The target is the negative regulator of proteolysis from Lactococcus.

Target sequence: MIKVYYRNSCNSSKQALAWFEKYNIDVEKLKINKITKTELIKTLSLSDKGLKEIVKRSNKANSKAMKQITSLKEMSFNDGITTLLEHPSLLQTPIILEGDKFLVGYNADEIRQFLPPEYRRKALR

Starting nanobody, numbered sequentially along the chain: QVQLQESGGGLVQAGGSLRLSCAASERTDDIGAMGWFRQGPGKEREFAAAITLFFGFIYYADSVKGRFTISRDNDKNTVYLQMNSLKPDDTAVYYCAAIGKSRNGGPPEESQYPYWGQGTQVTVSS

A model of the two together, with the target as the first chain:
């Protein structure tokens, strides 16, 4: 089951959800504050870029949020994860997960990894 | 128990390059960061580079910045040290070290690292 962790005020979240609806793909829609410790750690495990891929960029975060993100550099891994779970507003949305597949944000090419095989045949031009 | 295995050391001419690898035991779920320390002849062991495995924060000693690059594999159980523009002063035993996920502290602090490899010799000839 594909999970989409989203935020209502996020255009990338809206784009991703609209894409899944367009392809008639059922997803579990969850507010970003519902992300679990296991799922956050899984996303980081799959990410080559690490934290900078999963948190808001400096142009999207206020000064308090940027200070919190910067403080993660001084924490243990466990304390950093706890901080992110307690402050989900620091996370970039959407976070899309299916088994070992993930995507953070909206990307029209990379979101195609979630197409089932039958839709891929139908989507060929 | 975490065990660390270094590889990639050897003899190289000044200006040359080497790539060191450090593999942690099969399960690295308890490891949060890995790094490299080095001890030259007659010198104290000093910090060279470190990377946090999941968040991806990177730290370098000033003496290696711009010449050395630390990275990690996708499985987060192996770190690499690409050493370019090597100098005779880089001659040392290079030790891999690791910090657990519950440990606080900055990667340069040697006392923060409970896990150590046996070391690999790097010799840079002029």

All structures and effects on binding are computed from a model's assessment of the predicted interface, and none is measured.

The first candidate gives the binder serine in place of Phe54, leucine in place of Ser102 and lysine in place of Asn104. Predicted binding is greatly reduced. In the parent sequence, Phe54 in CDR2 rests against target Leu44, Ser45 and Phe77, while the two CDR3 residues only graze the surface. The candidate cannot be placed reliably, plausibly because serine is too small and polar to cover that patch.

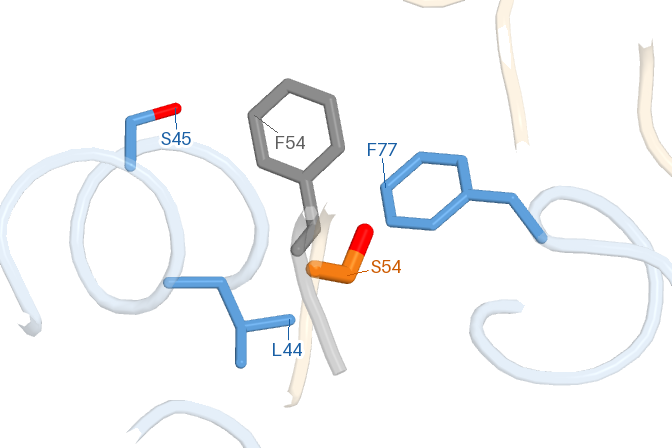
Serine (orange) in place of binder Phe54 (gray), overlaid on the parent pose beside target Leu44, Ser45 and Phe77 (blue). Each close-up shows one of several predicted models, with close polar atoms joined by dashes; only those that persist from model to model count as bonds in the text.

With glutamine in place of Phe54 and lysine in place of Ser102, the binder is strongly disfavored by the calculation. No dependable arrangement of the complex emerges. Binder Ser102 only brushes target Ser76 and Asn78, so the missing ring at position 54 is the likelier cause, although the added charge may contribute.

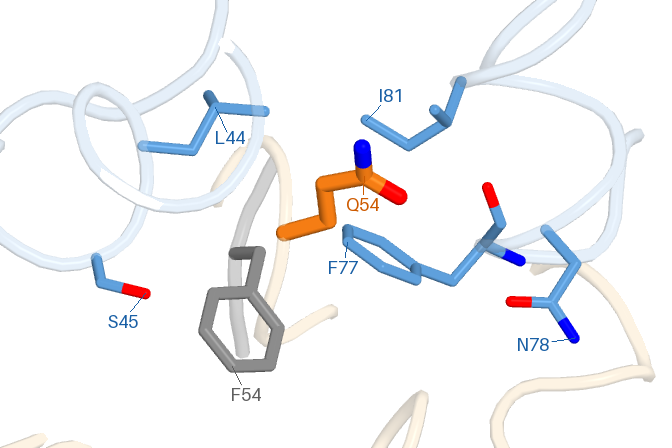
Glutamine in place of binder Phe54, overlaid on the parent pose near target Leu44, Ser45 and Phe77.

Another candidate carries isoleucine in place of Phe54, serine in place of Phe55 and phenylalanine in place of Gly105. Predicted binding is sharply reduced. The parent's Phe55 lies in a hydrophobic pocket formed by target Leu44, Leu51, Phe77, Gly80, Ile81 and Leu84, and shares a backbone hydrogen bond with Leu51, whereas its Gly105 is peripheral. The new contacts are uncertain, but serine would probably leave the pocket unfilled.

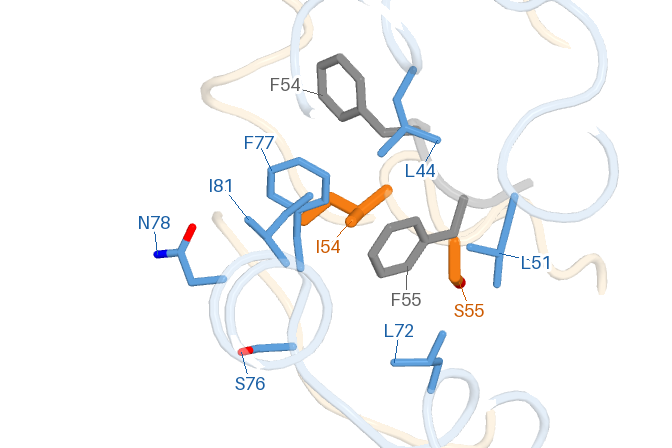
Isoleucine and serine in place of binder Phe54 and Phe55, overlaid on the parent pose with target Leu44, Leu51 and Phe77.

CDR2 next receives histidine in place of Phe55, aspartate in place of Phe57 and isoleucine in place of Tyr59. The calculation strongly disfavors this combination. In the parent, Phe57 lies against target Leu51, Leu72 and Lys73, and Tyr59 both contacts that lysine and hydrogen-bonds to its backbone. The binder now sits differently: its His55 meets target Leu51 and Lys73, while its Asp57 and Ile59 make no persistent contact. This suggests that the original rings together help orient the loop.

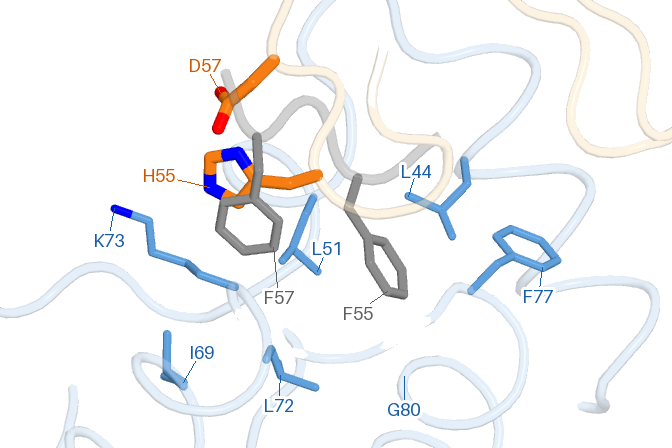
Histidine and aspartate in place of binder Phe55 and Phe57, with target Leu51, Leu72 and Lys73.

When the binder has methionine in place of Gly32 and alanine in place of Ser102, predicted binding is much reduced. Gly32 in CDR1 only skims target Phe77, and the CDR3 serine is similarly marginal. These light contacts do not explain why the candidate lacks a reliable placement.

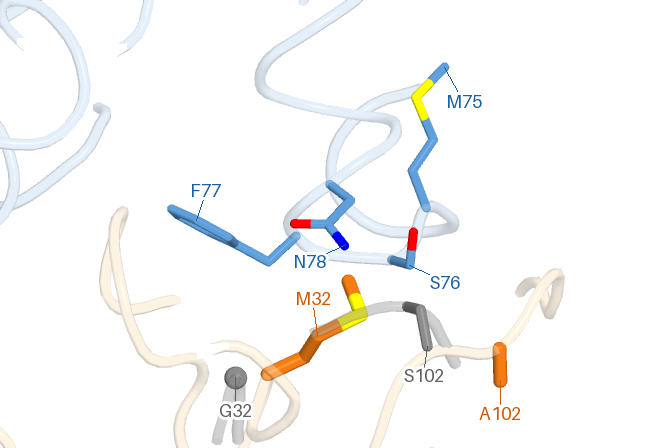
Methionine and alanine in place of binder Gly32 and Ser102, overlaid on the parent pose near target Ser76, Phe77 and Asn78.

A candidate with methionine in place of Phe57 and histidine in place of Tyr59 is heavily disfavored. Its position on the target is uncertain. A flexible methionine may cover target Leu51 and Leu72 less well than a flat ring, and histidine may be too short to reach the backbone of target Lys73.

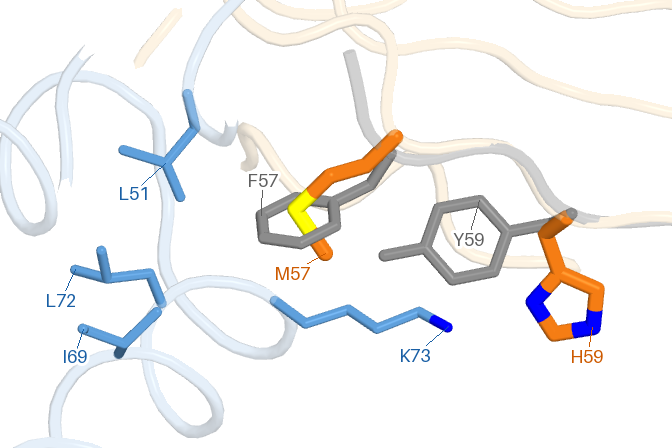
Methionine and histidine in place of binder Phe57 and Tyr59, overlaid on the parent pose with target Leu51, Leu72 and Lys73.

Leucine in place of both Phe54 and Phe55 in the binder greatly reduces predicted binding. The parent's packing around target Leu44 and Phe77 gives way to an ill-defined complex. Since leucine is also nonpolar, hydrophobicity alone appears insufficient, and at least one of these positions probably needs the size or shape of an aromatic ring.

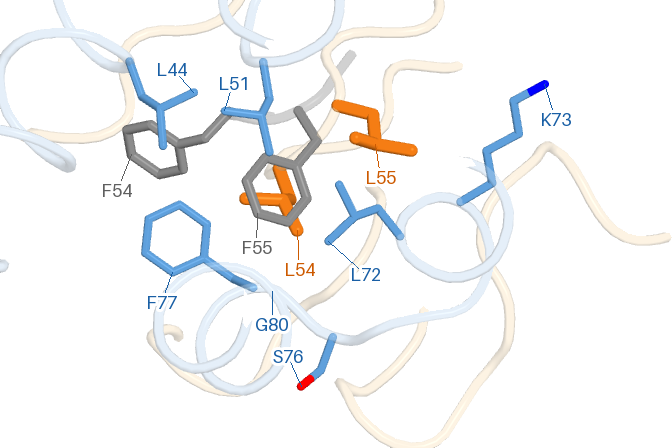
Leucines in place of binder Phe54 and Phe55, with target Leu44, Leu51 and Phe77.

The next candidate pairs leucine in place of Phe55 with arginine in place of Lys101, and is strongly disfavored by the calculation. In the parent's CDR3, Lys101 leans on target Phe77 and uses its backbone to hydrogen-bond with target Ser76, Phe77 and Asn78. The charge is conserved, yet no trustworthy pose results. Poorer filling of the pocket, the bulkier end of arginine, or both could be responsible.

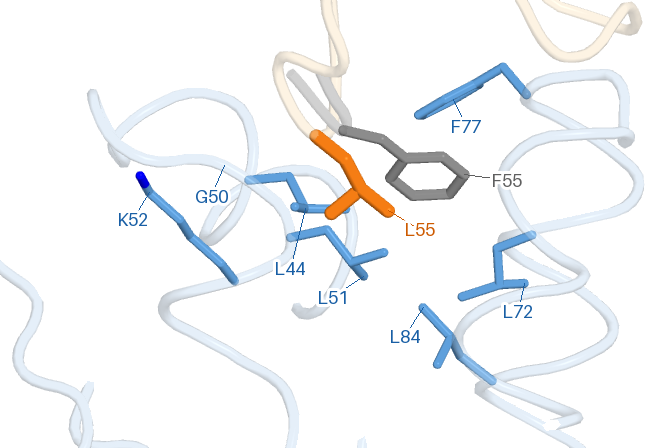
Leucine in place of binder Phe55, overlaid on the parent pose among target Leu44, Leu51, Phe77 and Leu84.

For a binder with serine in place of both Tyr59 and Lys101, predicted binding is severely reduced. The model cannot settle on a placement. Short serines would presumably give up the packing against target Lys73 and Phe77, along with the hydrogen bond made by the tyrosine hydroxyl.

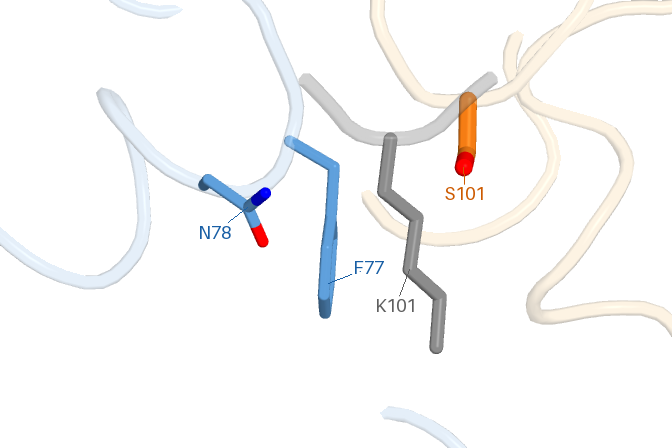
Serine in place of binder Lys101, beside target Phe77 and Asn78.

Tyrosine in place of both Phe54 and Phe55 in the binder improves predicted binding, and this candidate replaces the starting design as the parent sequence. Tyr54 keeps the contacts with target Leu44, Ser45 and Phe77. Tyr55 stays in the pocket, trading packing against target Ile81 and Leu84 for hydrogen bonds to the backbone of Phe77 and Ile81. Elsewhere, binder Asn74 gains packing and a hydrogen bond with target Asp48. Keeping the rings while adding hydroxyls seems to suit the site, though neither substitution can be credited alone.

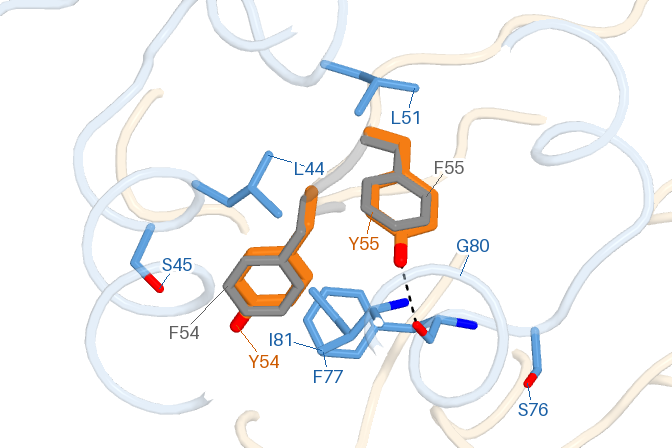
Tyrosines in place of binder Phe54 and Phe55, with target Leu44, Ser45, Leu51, Phe77 and Ile81.

This parent then receives isoleucine in place of Phe57, alanine in place of Lys101 and lysine in place of Arg103. The result is strongly disfavored, and its geometry is unreliable. Binder Arg103 in CDR3 hardly reaches target Ser76, so the more probable causes are the loss of the ring beside target Leu51 and Leu72 and of the long side chain against target Phe77.

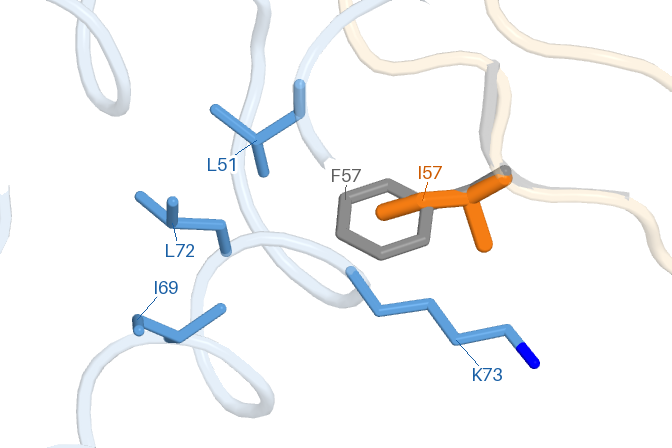
Isoleucine in place of binder Phe57, overlaid on the parent pose near target Leu51, Leu72 and Lys73.

At the same binder positions, lysine in place of Phe57, glutamine in place of Lys101 and serine in place of Arg103 leave predicted binding greatly reduced. No new contacts can be assigned with confidence. Lysine at position 57 would bring a positive charge to two target leucines and Lys73, a likely mismatch, although the CDR3 substitutions may also matter.

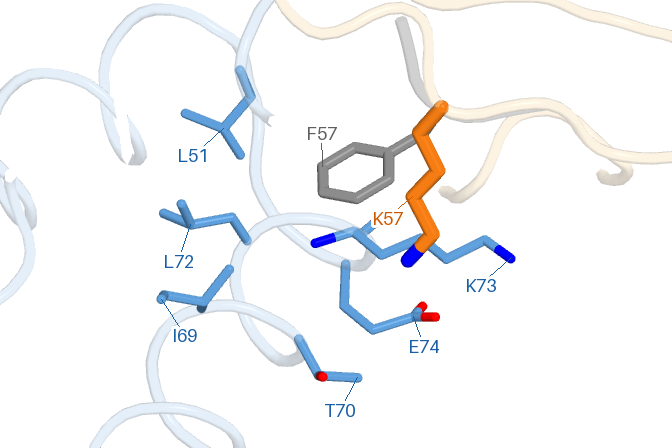
Lysine in place of binder Phe57, overlaid on the parent pose near target Leu51, Leu72, Lys73 and Glu74.

A candidate with phenylalanine in place of Tyr55 and leucine in place of both Lys101 and Asn104 is favored by the calculation and becomes the parent sequence. Phe55 gives up the hydroxyl's hydrogen bonds but recovers packing against target Ile81 and Leu84. Leu101 still contacts target Phe77, though without the lysine's backbone hydrogen bonds. Where Asn104 only skirted the surface, Leu104 presses against the same Phe77 and forms a backbone hydrogen bond with it.

In addition, binder Tyr54 now reaches target Ile41, and the backbones of binder Ile58 and Ser102 hydrogen-bond to target Lys73 and Asn78, respectively. A more hydrophobic enclosure of target Phe77 may underlie the gain, but the three substitutions are not tested separately.

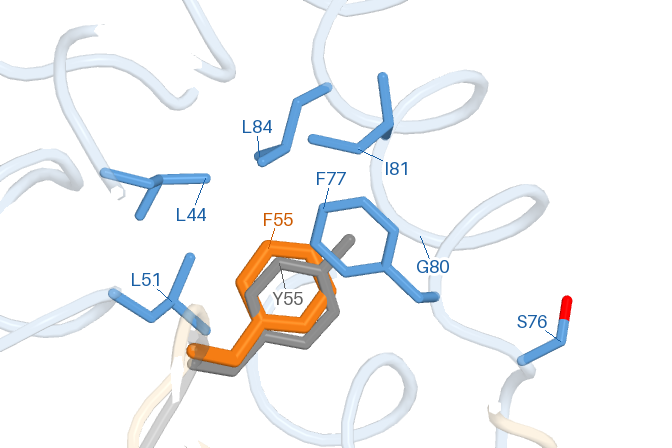
Phenylalanine in place of binder Tyr55, among target Leu44, Leu51, Phe77, Ile81 and Leu84.

With alanine in place of Leu104 and tyrosine in place of Gly106 in CDR3, predicted binding is sharply reduced. Ala104 loses both the packing and the hydrogen bond with target Phe77 and merely brushes target Ser76. Tyr106 finds no lasting contact where glycine lay lightly along the surface. The hydrogen bond from binder Ser102 to target Asn78 and the contact of binder Pro107 with target Glu74 also disappear, suggesting a wider disturbance of the loop.

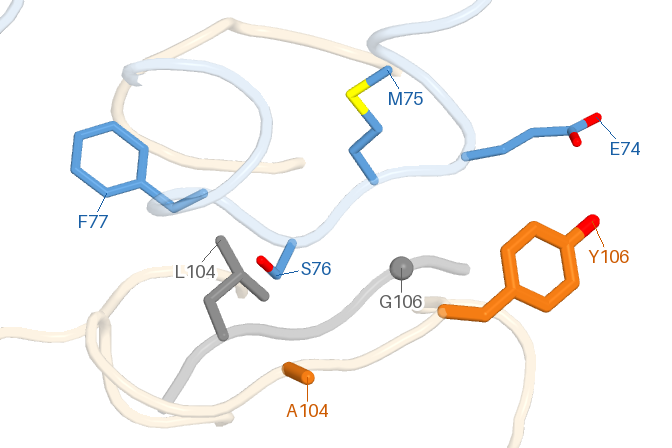
Alanine and tyrosine in place of binder Leu104 and Gly106, with target Glu74, Met75, Ser76 and Phe77.

Another candidate has tyrosine in place of Phe57, asparagine in place of Leu101 and glycine in place of Ser102. The calculation strongly disfavors it and yields no dependable pose. The substitutions would put polar groups beside target Leu51, Leu72 and Phe77, and glycine may loosen the backbone that bonds to target Asn78. Any of these could contribute, and the parent sequence is retained.

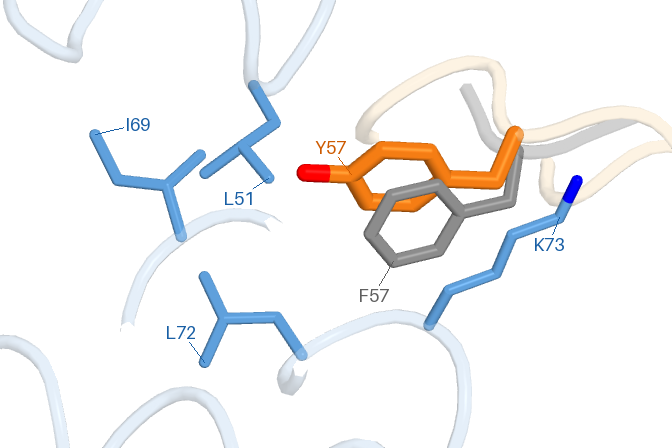
Tyrosine in place of binder Phe57, overlaid on the parent pose near target Leu51, Leu72 and Lys73.

The best design overall differs from the start by tyrosine in place of Phe54 and leucine in place of both Lys101 and Asn104. Its predicted binding is improved over the starting nanobody, and its interface is modelled with confidence.

Final sequence: QVQLQESGGGLVQAGGSLRLSCAASERTDDIGAMGWFRQGPGKEREFAAAITLYFGFIYYADSVKGRFTISRDNDKNTVYLQMNSLKPDDTAVYYCAAIGLSRLGGPPEESQYPYWGQGTQVTVSS

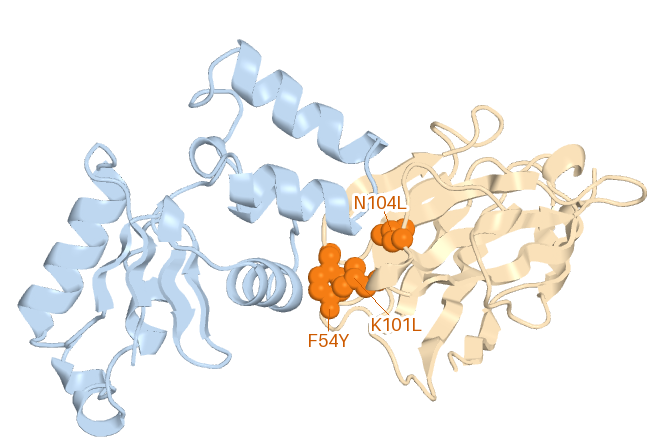
The whole final complex, with the target in pale blue, the binder in pale orange and the side chains that differ from the start as orange spheres.

Against this target, the predictions favor an aromatic CDR2. The binder has tyrosine or phenylalanine at position 54 against target Leu44, Ser45 and Phe77, and either ring at position 55 in the adjoining pocket, with Tyr54 and Phe55 in the best design. Binder Phe57 and Tyr59 extend the interface over target Leu51, Leu72 and Lys73. In CDR3, the favored combination sets Leu101 and Leu104 against target Phe77, supported by the backbone of Ser102 at target Asn78 and by Pro107 at target Glu74. Framework Arg72 and Lys76 of the binder, which are never varied, hydrogen-bond to the target backbone between Leu44 and Asp48.

The calculation disfavors every candidate that replaces a CDR2 ring with an aliphatic, small polar or charged side chain. It also disfavors those that put a small or neutral polar residue at binder position 101, shorten Leu104, or add bulk at Gly32, Gly105 or Gly106. Because all candidates combine substitutions, these preferences for individual positions remain inferences.